# Mutating a nanobody against a Vagococcus DUF2922 protein

The target is a DUF2922 domain-containing protein from Vagococcus, possibly just one domain of it: MKKLRMVFLNADGKKVTFNQTNCHQELTGEVVKGFMDGVAALKLISKDGILQYELPQSADYVETIVTELF

The starting binder is a 118-residue nanobody: QVQLVQSGGGLVQAGGSLRLSCAASVRLSDFFIMGWYRQAPGKQRELVADITNDGDTNYADSGKGRFTISRDNAKNTVYLQMNRLKPEDTAVYYCHAVWLEGGFHRAWGQGTQVTVSS

A model of the two together, with the target as the first chain:
Amino acid sequence: MKKLRMVFLNADGKKVTFNQTNCHQELTGEVVKGFMDGVAALKLISKDGILQYELPQSADYVETIVTELF
Amino acid sequence: QVQLVQSGGGLVQAGGSLRLSCAASVRLSDFFIMGWYRQAPGKQRELVADITNDGDTNYADSGKGRFTISRDNAKNTVYLQMNRLKPEDTAVYYCHAVWLEGGFHRAWGQGTQVTVSS
């Protein structure tokens, strides 16, 4: 099952990555971007005064496939 | 419909401790972030602490070092442990959750009064 990986920039311009494992598997880029914009607009989380979810940067689905050889 | 049901508030002497609970009607892994806000009379609602799906925690300066947010995924419950309580911690505390379900969604708990007497 794919996880949704969402990357924000914090207020210092560094990447903050969040992985959502229990998510709808076929969300569009528009829907995900809208969600990330909503999160950024809340200004919820500051770590040591640095807003963590300031700027949506990217999002993708990630799947790990393990093929056992022995 | 997501529901957040709070418990654990009340009256406590300064220096005491309380643990607030917030039980969710869905799995905690369905949320992007959960947290606690508080609102004192005549003041704006302010963030106290939050915890992401993957366990990253953040604290407002007012409770840093005294408050601990945690979760129990088996019970679908998020906790706020509040130690060394001060009269200025007196407020209504609200559980909050944000999630992605075809769009941006959020919910609030019903609120729990915490009163700290000197």
């Amino acid at each position: 099952m794919k996880k949704l990986r969402m990357v924000f920039l914090n207020a210092d311009g560094k990447k903050v990555t969040f992985n959502q494992t229990n998510c709808h598997q076929e969300l569009t880029g528009e829907v995900v971007k809208g969600f990330m914009d909503g999160v950024a607009a809340l200004k919820l989380i500051s770590k040591d005064g640095i807003l963590q979810y300031e700027l949506p940067q990217s999002a993708d689905y990630v799947e790990t496939i393990v093929t056992e050889l022995f | 419909q997501v529901q957040l049901v709070q418990s654990g508030g009340g009256l406590v002497q300064a220096g005491g401790s309380l643990r607030l609970s917030c039980a969710a009607s869905v799995r905690l892994s369905d949320f992007f972030i959960m947290g606690w806000y508080r609102q004192a009379p005549g003041k704006q609602r302010e963030l106290v602490a939050d915890i992401t799906n993957d366990g990253d925690t953040n604290y407002a300066d007012s409770g840093k070092g005294r408050f601990t947010i945690s979760r129990d995924n088996a019970k679908n419950t998020v906790y706020l442990q509040m130690n060394r309580l001060k009269p200025e911690d007196t407020a209504v505390y609200y559980c909050h959750a944000v999630w992605l379900e075809g769009g941006f969604h959020r919910a609030w708990g019903q609120g729990t009064q915490v009163t700290v007497s000197s």

The target offers a hydrophobic surface where helix residues Phe35, Val39 and Leu42 meet strand residues Met6, Phe18 and Tyr53. Flanking it are polar Gln20 and Asn22 and a loop running from Leu44 to Lys47.

The nanobody starts with Phe32 of CDR1 on this surface and Ser29 hydrogen-bonded to target Gln20 and Asn22. CDR2 rests on target Phe18, while Val98, Leu100 and Phe104 of CDR3 gather around target Phe35.

All structures and outcomes here are computed, not measured. Numbering is sequential along each chain rather than by an antibody scheme, and residues are the nanobody's unless assigned to the target. Each design modifies the best so far, the incumbent, and is compared with it.

## 1. Ser29Asp/Asp30Asn/Asn58Asp/Leu100Ile

The Ser29Asp/Asp30Asn/Asn58Asp/Leu100Ile variant shows better predicted binding and becomes the incumbent. Asp29 keeps serine's hydrogen bonds and packs against target Asn22, to which Asn30 now also bonds. In CDR2, Asp58 forms a salt bridge with target Lys47, which asparagine only grazed. Ile100 adds target Val32 to its hydrophobic partners. Any of these could contribute.

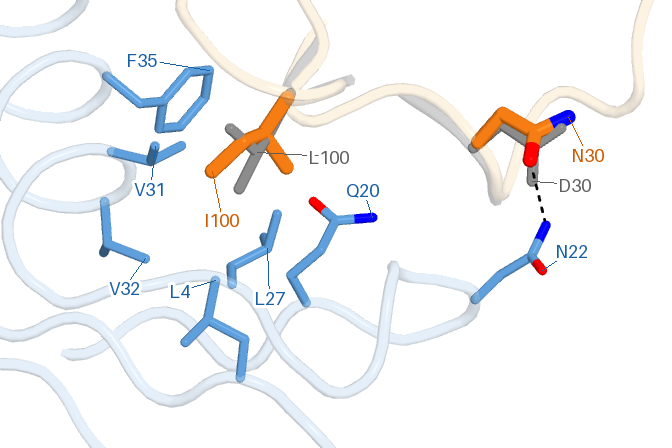
Leu100Ile and Asp30Asn near target Gln20, Asn22, Leu27, Val32 and Phe35, with old side chains gray, new ones orange and target residues blue. Dashes in these pictures mark polar contacts in a single prediction; the text counts only contacts that most of the models share.

## 2. Asp58Leu

The Asp58Leu variant's predicted affinity seems about the same as the incumbent's, so aspartate stays. Leucine packs on target Leu44 and Ser46, while both Asp58's and Asp56's salt bridges to target Lys47 disappear. The new packing, plus a hydrogen bond from Lys64 to that lysine's backbone, may compensate.

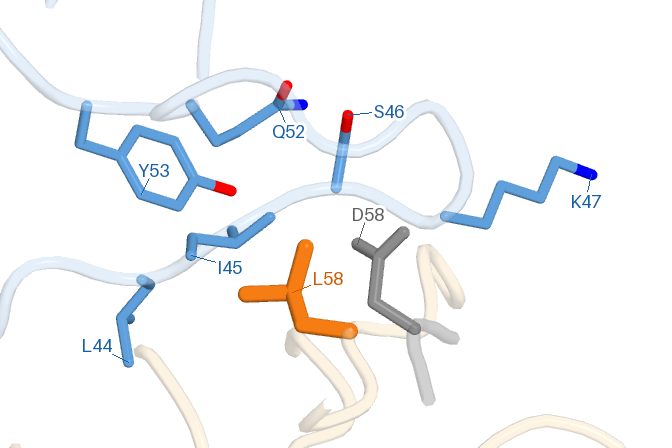
Asp58Leu beside target Leu44, Ser46 and Lys47.

## 3. Asn53Ser

After Asn53Ser, the binder is predicted to hold the target more tightly, and serine is carried forward. This CDR2 position largely gives up its packing on target Phe18, but Asp54 takes that up, Phe32 reaches target Phe8, and Phe31 gains a backbone hydrogen bond to target Gln20. The smaller side chain probably lets its neighbors settle closer.

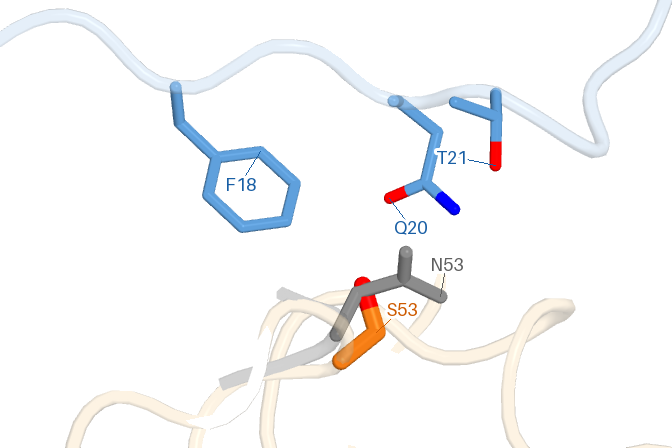
Asn53Ser near target Phe18 and Gln20.

## 4. Ser53Arg/Asp56Ser/Asp58Trp/Trp99Ile

Let's talk about Ser53Arg/Asp56Ser/Asp58Trp/Trp99Ile. It badly hurts predicted binding, and no reliable pose emerges. The mutations remove both aspartates paired with target Lys47, enlarge position 53, and replace a CDR3 tryptophan that only brushed target Phe35. Crowding and lost charge pairing are plausible causes, but neither is isolated.

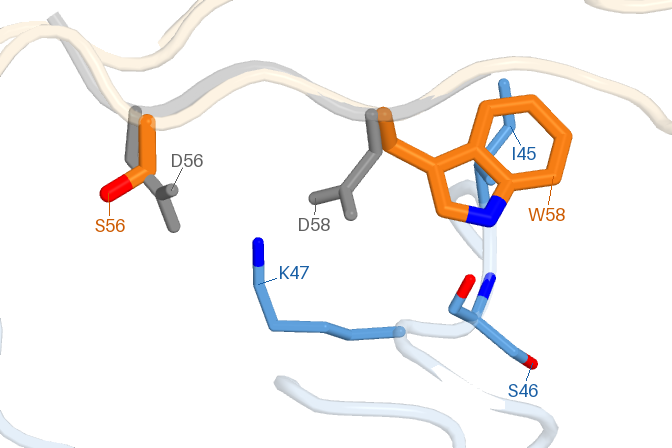
Asp58Trp and Asp56Ser laid onto the earlier design's pose, by target Ile45, Ser46 and Lys47.

## 5. His105Asn/Arg106Glu

Predicted binding after His105Asn/Arg106Glu is stronger, making this the incumbent. Arg106 merely skimmed target Leu42, His105 had no lasting contact, and neither new CDR3 residue has one. Farther away, Asp58 gains packing on target Ser46 and a bond to the target's Lys47 backbone. The effect may be indirect, as the local contacts do not explain it.

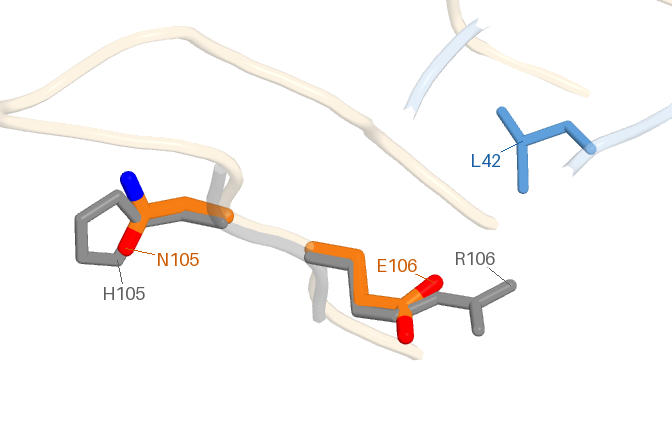
Arg106Glu and His105Asn, with target Leu42.

## 6. Asp50Glu

The Asp50Glu variant shows poorer predicted binding and is dropped. In CDR2, Asp50 scarcely reaches target Leu44, whereas the longer glutamate packs on target Ile45 and hydrogen-bonds to its backbone. Asp58 loses its recent gains. Bringing a charge against this hydrophobic stretch may cost more than the new bond returns.

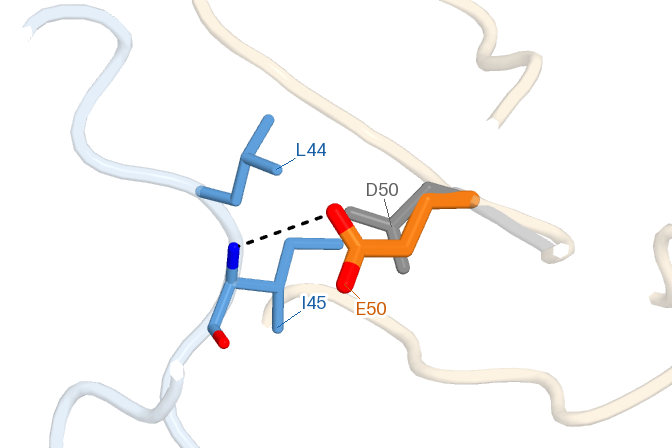
Asp50Glu beside target Leu44 and Ile45.

## 7. Phe31Ile

The Phe31Ile variant's modelled affinity appears far lower than the incumbent's. Position 31 loses its backbone hydrogen bond to target Gln20, and Phe32 leaves target Phe8. Since the Phe31 ring does not pack on the target, I suspect it supports the shape of CDR1.

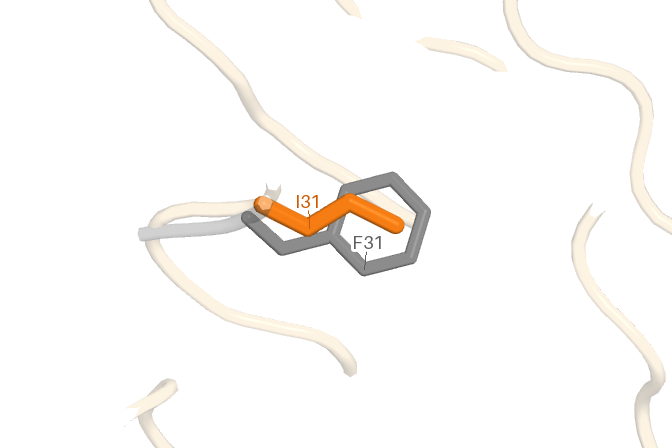
Phe31Ile, with no target residue close enough to draw.

## 8. Asp29Ser/Asn30Gly/Asp56Ser/Asp58Asn

After Asp29Ser/Asn30Gly/Asp56Ser/Asp58Asn, the binder is expected to grip much more loosely than the incumbent. CDR1 loses its hydrogen bonds to target Gln20 and Asn22, and neutralizing the two CDR2 aspartates removes their salt bridges to target Lys47. A new bridge from Lys64 to target Asp48 does not rescue it. With both polar patches disturbed, the blame cannot be divided.

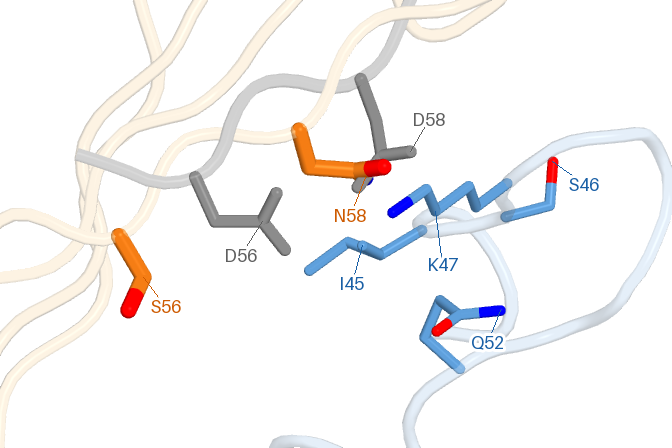
Asp58Asn and Asp56Ser near target Ser46 and Lys47.

## 9. Asp54Asn/Phe104Tyr

Consider Asp54Asn/Phe104Tyr. It leaves predicted binding essentially unchanged, and the incumbent stands. Asn54 stays on target Phe18 and adds a bond to the target's Asn19 backbone. Tyr104 remains on the target helix but loses Leu42 there, and Asp56's salt bridge lapses. The mutations may each be neutral, or may cancel.

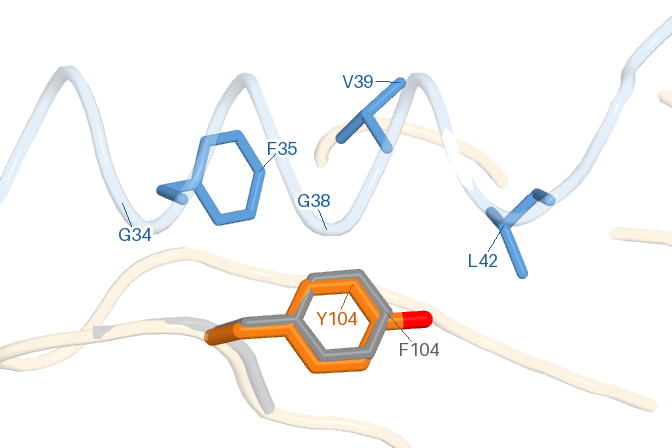
Phe104Tyr against target Phe35, Gly38, Val39 and Leu42.

## 10. Ile33Leu/Asp56Tyr/Gly102Arg/Phe104Tyr

Computed binding after Ile33Leu/Asp56Tyr/Gly102Arg/Phe104Tyr is far weaker. Leu33 loosens CDR1's packing on target Leu44, Tyr104 loses target Val39 and Leu42, and neither position 56 nor 58 pairs with target Lys47. Arg102, like the glycine, hardly meets the target. Tyr104 was tolerated in design 9, so it is unlikely to be the sole cause.

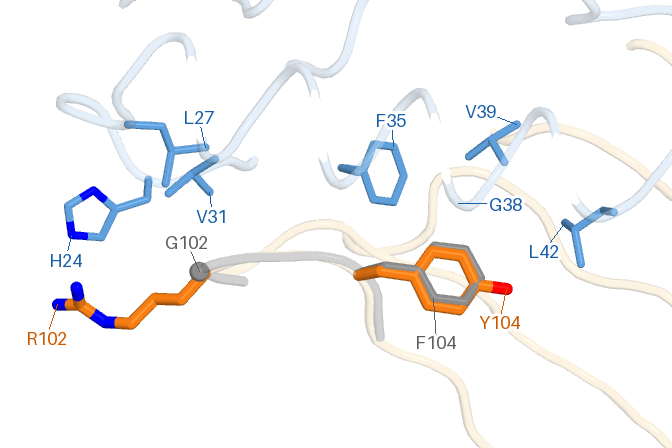
Phe104Tyr and Gly102Arg near target Leu27, Val31, Phe35 and Leu42.

## 11. Phe32Leu

The Phe32Leu variant shows much poorer predicted binding. Leucine keeps target Phe18 and Phe35 and picks up Gln20, but no longer reaches target Met6, Phe8, Val39 or Tyr53. Asn30 and Phe31 also lose their hydrogen bonds. Hydrophobicity alone seems insufficient, and this pocket probably needs the broad, flat ring.

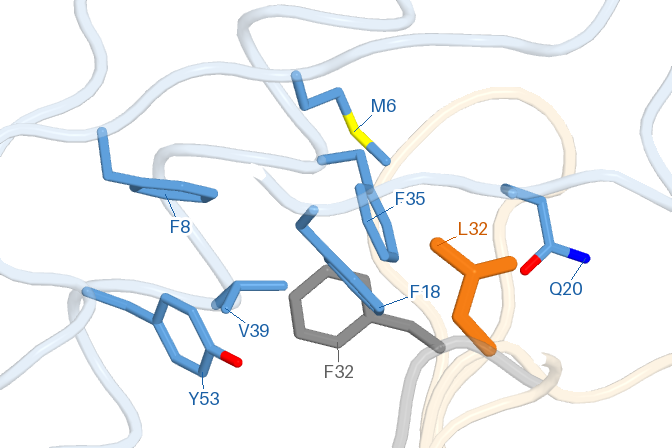
Phe32Leu among target Met6, Phe8, Phe18, Phe35, Val39 and Tyr53.

## 12. Asp50Leu

The Asp50Leu variant's predicted affinity seems far below the incumbent's. Leucine does pack on target Leu44 and Ile45, which aspartate could not, but the Phe31, Phe32 and Asp54 contacts gained in design 3 vanish. Its branched bulk may shift the binder, trading central contacts for peripheral ones.

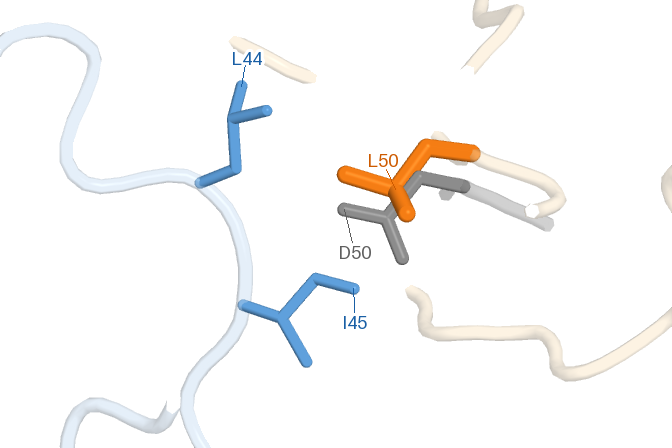
Asp50Leu beside target Leu44 and Ile45.

## 13. Ile33Leu/Asp58Asn/Ile100Leu/Glu101Asp

After Ile33Leu/Asp58Asn/Ile100Leu/Glu101Asp, the modelled hold on the target is much looser. Leu33 still packs on target Leu44, but Leu100 loses target Val32, and Asp101 gives up a faint touch on target His24. Asn58 bonds to target Gln52, while both salt bridges to target Lys47 and the backbone bonds from Phe31 and Thr57 go. The losses may simply accumulate.

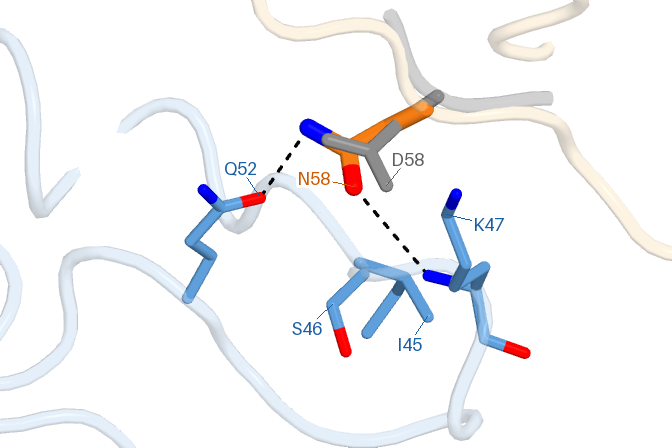
Asp58Asn near target Ser46, Lys47 and Gln52.

## 14. Phe32Tyr/Val98Thr

Take Phe32Tyr/Val98Thr. It greatly hurts predicted binding. Tyr32 loses target Phe8, Val39 and Tyr53 and meets Gln20 instead, while Thr98 all but leaves target Phe35. Each mutation brings a hydroxyl to a hydrophobic surface, where shedding water is likely to be costly, though their effects are not separated.

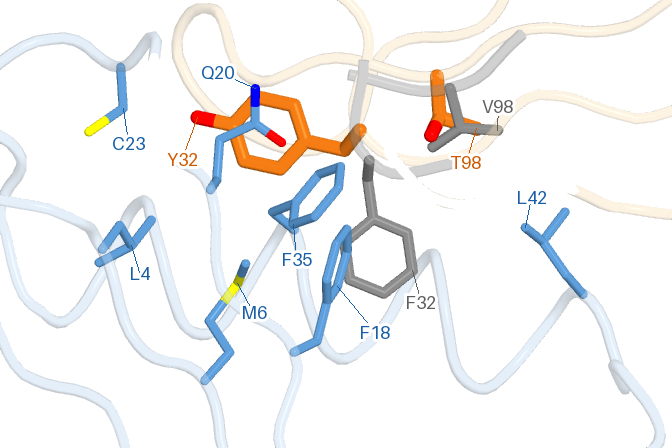
Phe32Tyr and Val98Thr near target Met6, Phe18, Gln20, Phe35 and Leu42.

## 15. Phe31Tyr

Predicted binding after Phe31Tyr is far weaker. As with isoleucine, the backbone bond to target Gln20 disappears and Phe32 leaves target Phe8. Asp29 also stops packing on target Asn22. Aromaticity is apparently not enough, and even an added hydroxyl may disturb how CDR1 sits.

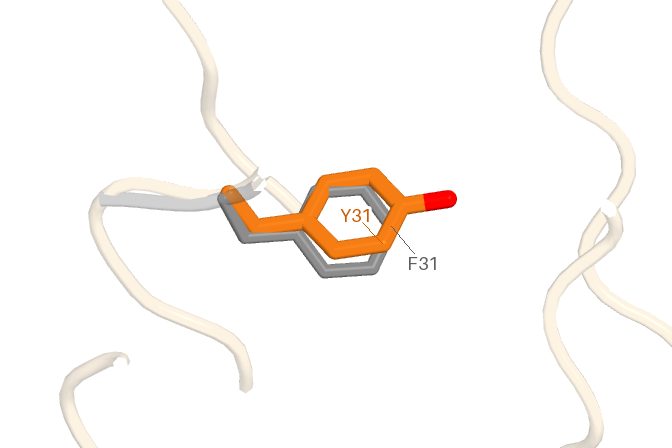
Phe31Tyr, with no target residue within drawing range.

## 16. Ser53Asn/Phe104Asn

The Ser53Asn/Phe104Asn variant shows far poorer predicted binding, with no trustworthy pose. Restoring Asn53 undoes an earlier gain, but designs carrying it still docked. That points toward position 104, where a small amide replaces the ring covering target Phe35, Gly38, Val39 and Leu42, although this mutation is not tested alone.

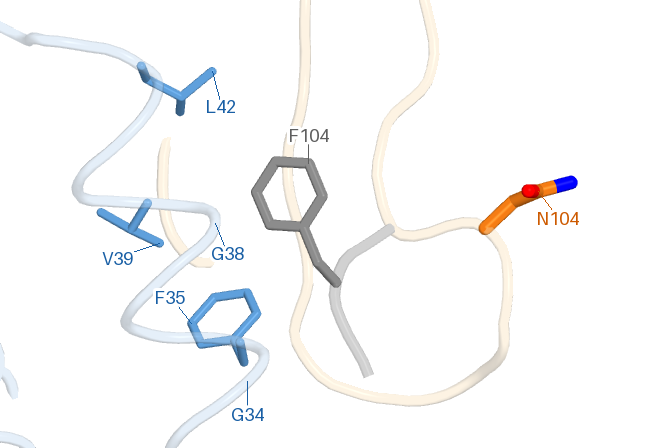
Phe104Asn laid onto the earlier design's pose, by target Phe35, Gly38, Val39 and Leu42.

## 17. Ser53Val

The Ser53Val variant's computed affinity appears much lower than the incumbent's. Valine, like serine, makes little contact itself, yet Phe31 loses its bond to target Gln20 and Asp54 leaves target Phe18. As with asparagine, a side chain larger than serine seems to keep its neighbors from seating.

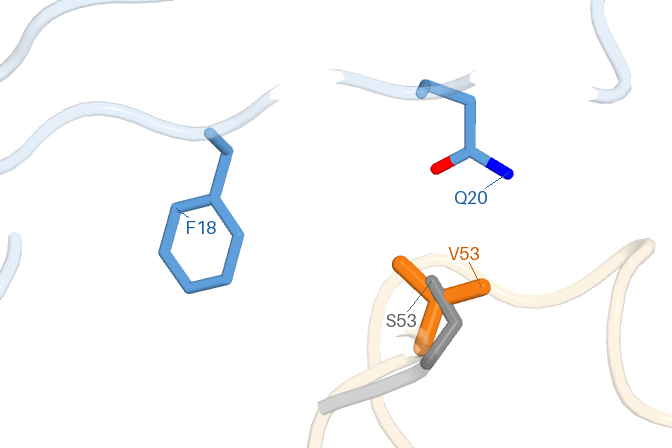
Ser53Val near target Phe18 and Gln20.

## 18. Thr57Ser

After Thr57Ser, the binder is predicted to hold about as tightly as the incumbent, which stays. This CDR2 position loses its backbone bond to target Lys47, and Asp58 sheds some contacts, while framework Leu47 and Asp50 gain packing on target Ile45. This edge seems able to exchange contacts at little cost.

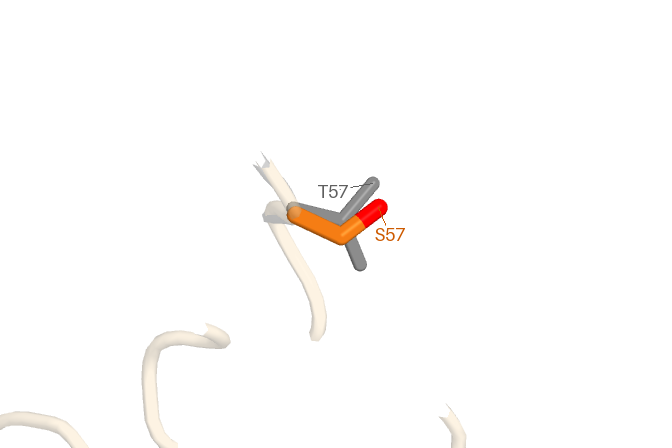
Thr57Ser, with no target residue near enough to show.

## 19. Asp50Gln

Let's talk about Asp50Gln. It helps predicted binding and is kept. Where aspartate fell short, glutamine packs on target Ile45 and hydrogen-bonds to its backbone, and framework Leu47 joins the packing. Thr57 and Asp58 lose their bonds involving backbone at target Lys47. Glutamate made the same Ile45 contacts and fared worse, which suggests that this spot rewards reach and hydrogen bonding without charge.

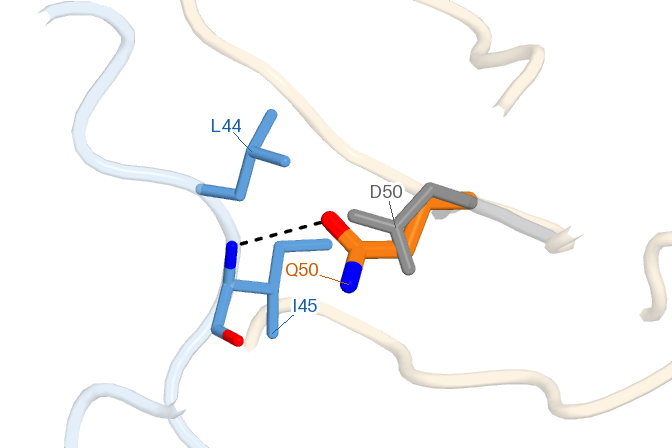
Asp50Gln beside target Leu44 and Ile45.

## What this target wants

The best design is design 19, with a confidently modelled interface and far better predicted binding than the start. It carries Ser29Asp/Asp30Asn/Asp50Gln/Asn53Ser/Asn58Asp/Leu100Ile/His105Asn/Arg106Glu.

Its sequence is: QVQLVQSGGGLVQAGGSLRLSCAASVRLDNFFIMGWYRQAPGKQRELVAQITSDGDTDYADSGKGRFTISRDNAKNTVYLQMNRLKPEDTAVYYCHAVWIEGGFNEAWGQGTQVTVSS

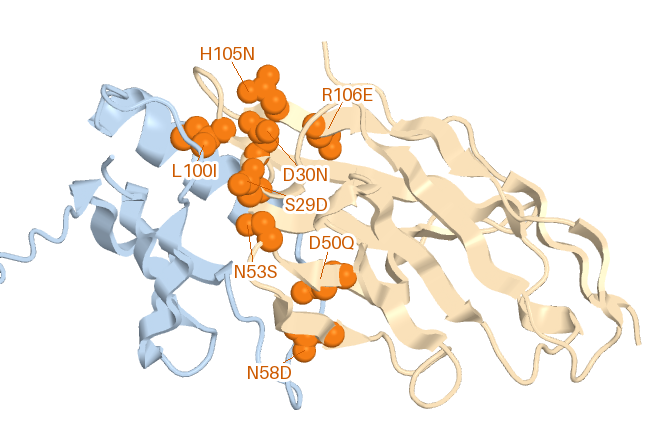
The whole final complex, with the target pale blue, the binder pale orange and side chains that differ from the start as orange spheres.

The predictions favor a hydrophobic center, with Phe32 in the pocket lined by target Met6, Phe8, Phe18, Phe35, Val39 and Tyr53. Val98, Ile100 and an aromatic ring at 104 cover the target helix around Phe35, though these are only varied in combination.

They also favor residues that appear to position CDR1: phenylalanine at 31 and a small serine at 53. Every design that loses the backbone bond from position 31 to target Gln20 fares far worse. Asp29 and Asn30 supply hydrogen bonds to target Asn22.

Along the target's Leu44 to Lys47 loop, the models prefer long, neutral, polar glutamine at position 50. Asp56 and Asp58 complement target Lys47, but their salt bridges appear replaceable.

The predictions argue against replacing Phe31 or Phe32, enlarging Ser53, putting glutamate or leucine at 50, and probably against small polar residues on the hydrophobic center. A new local contact is a poor guide when it comes at the expense of how CDR1 sits.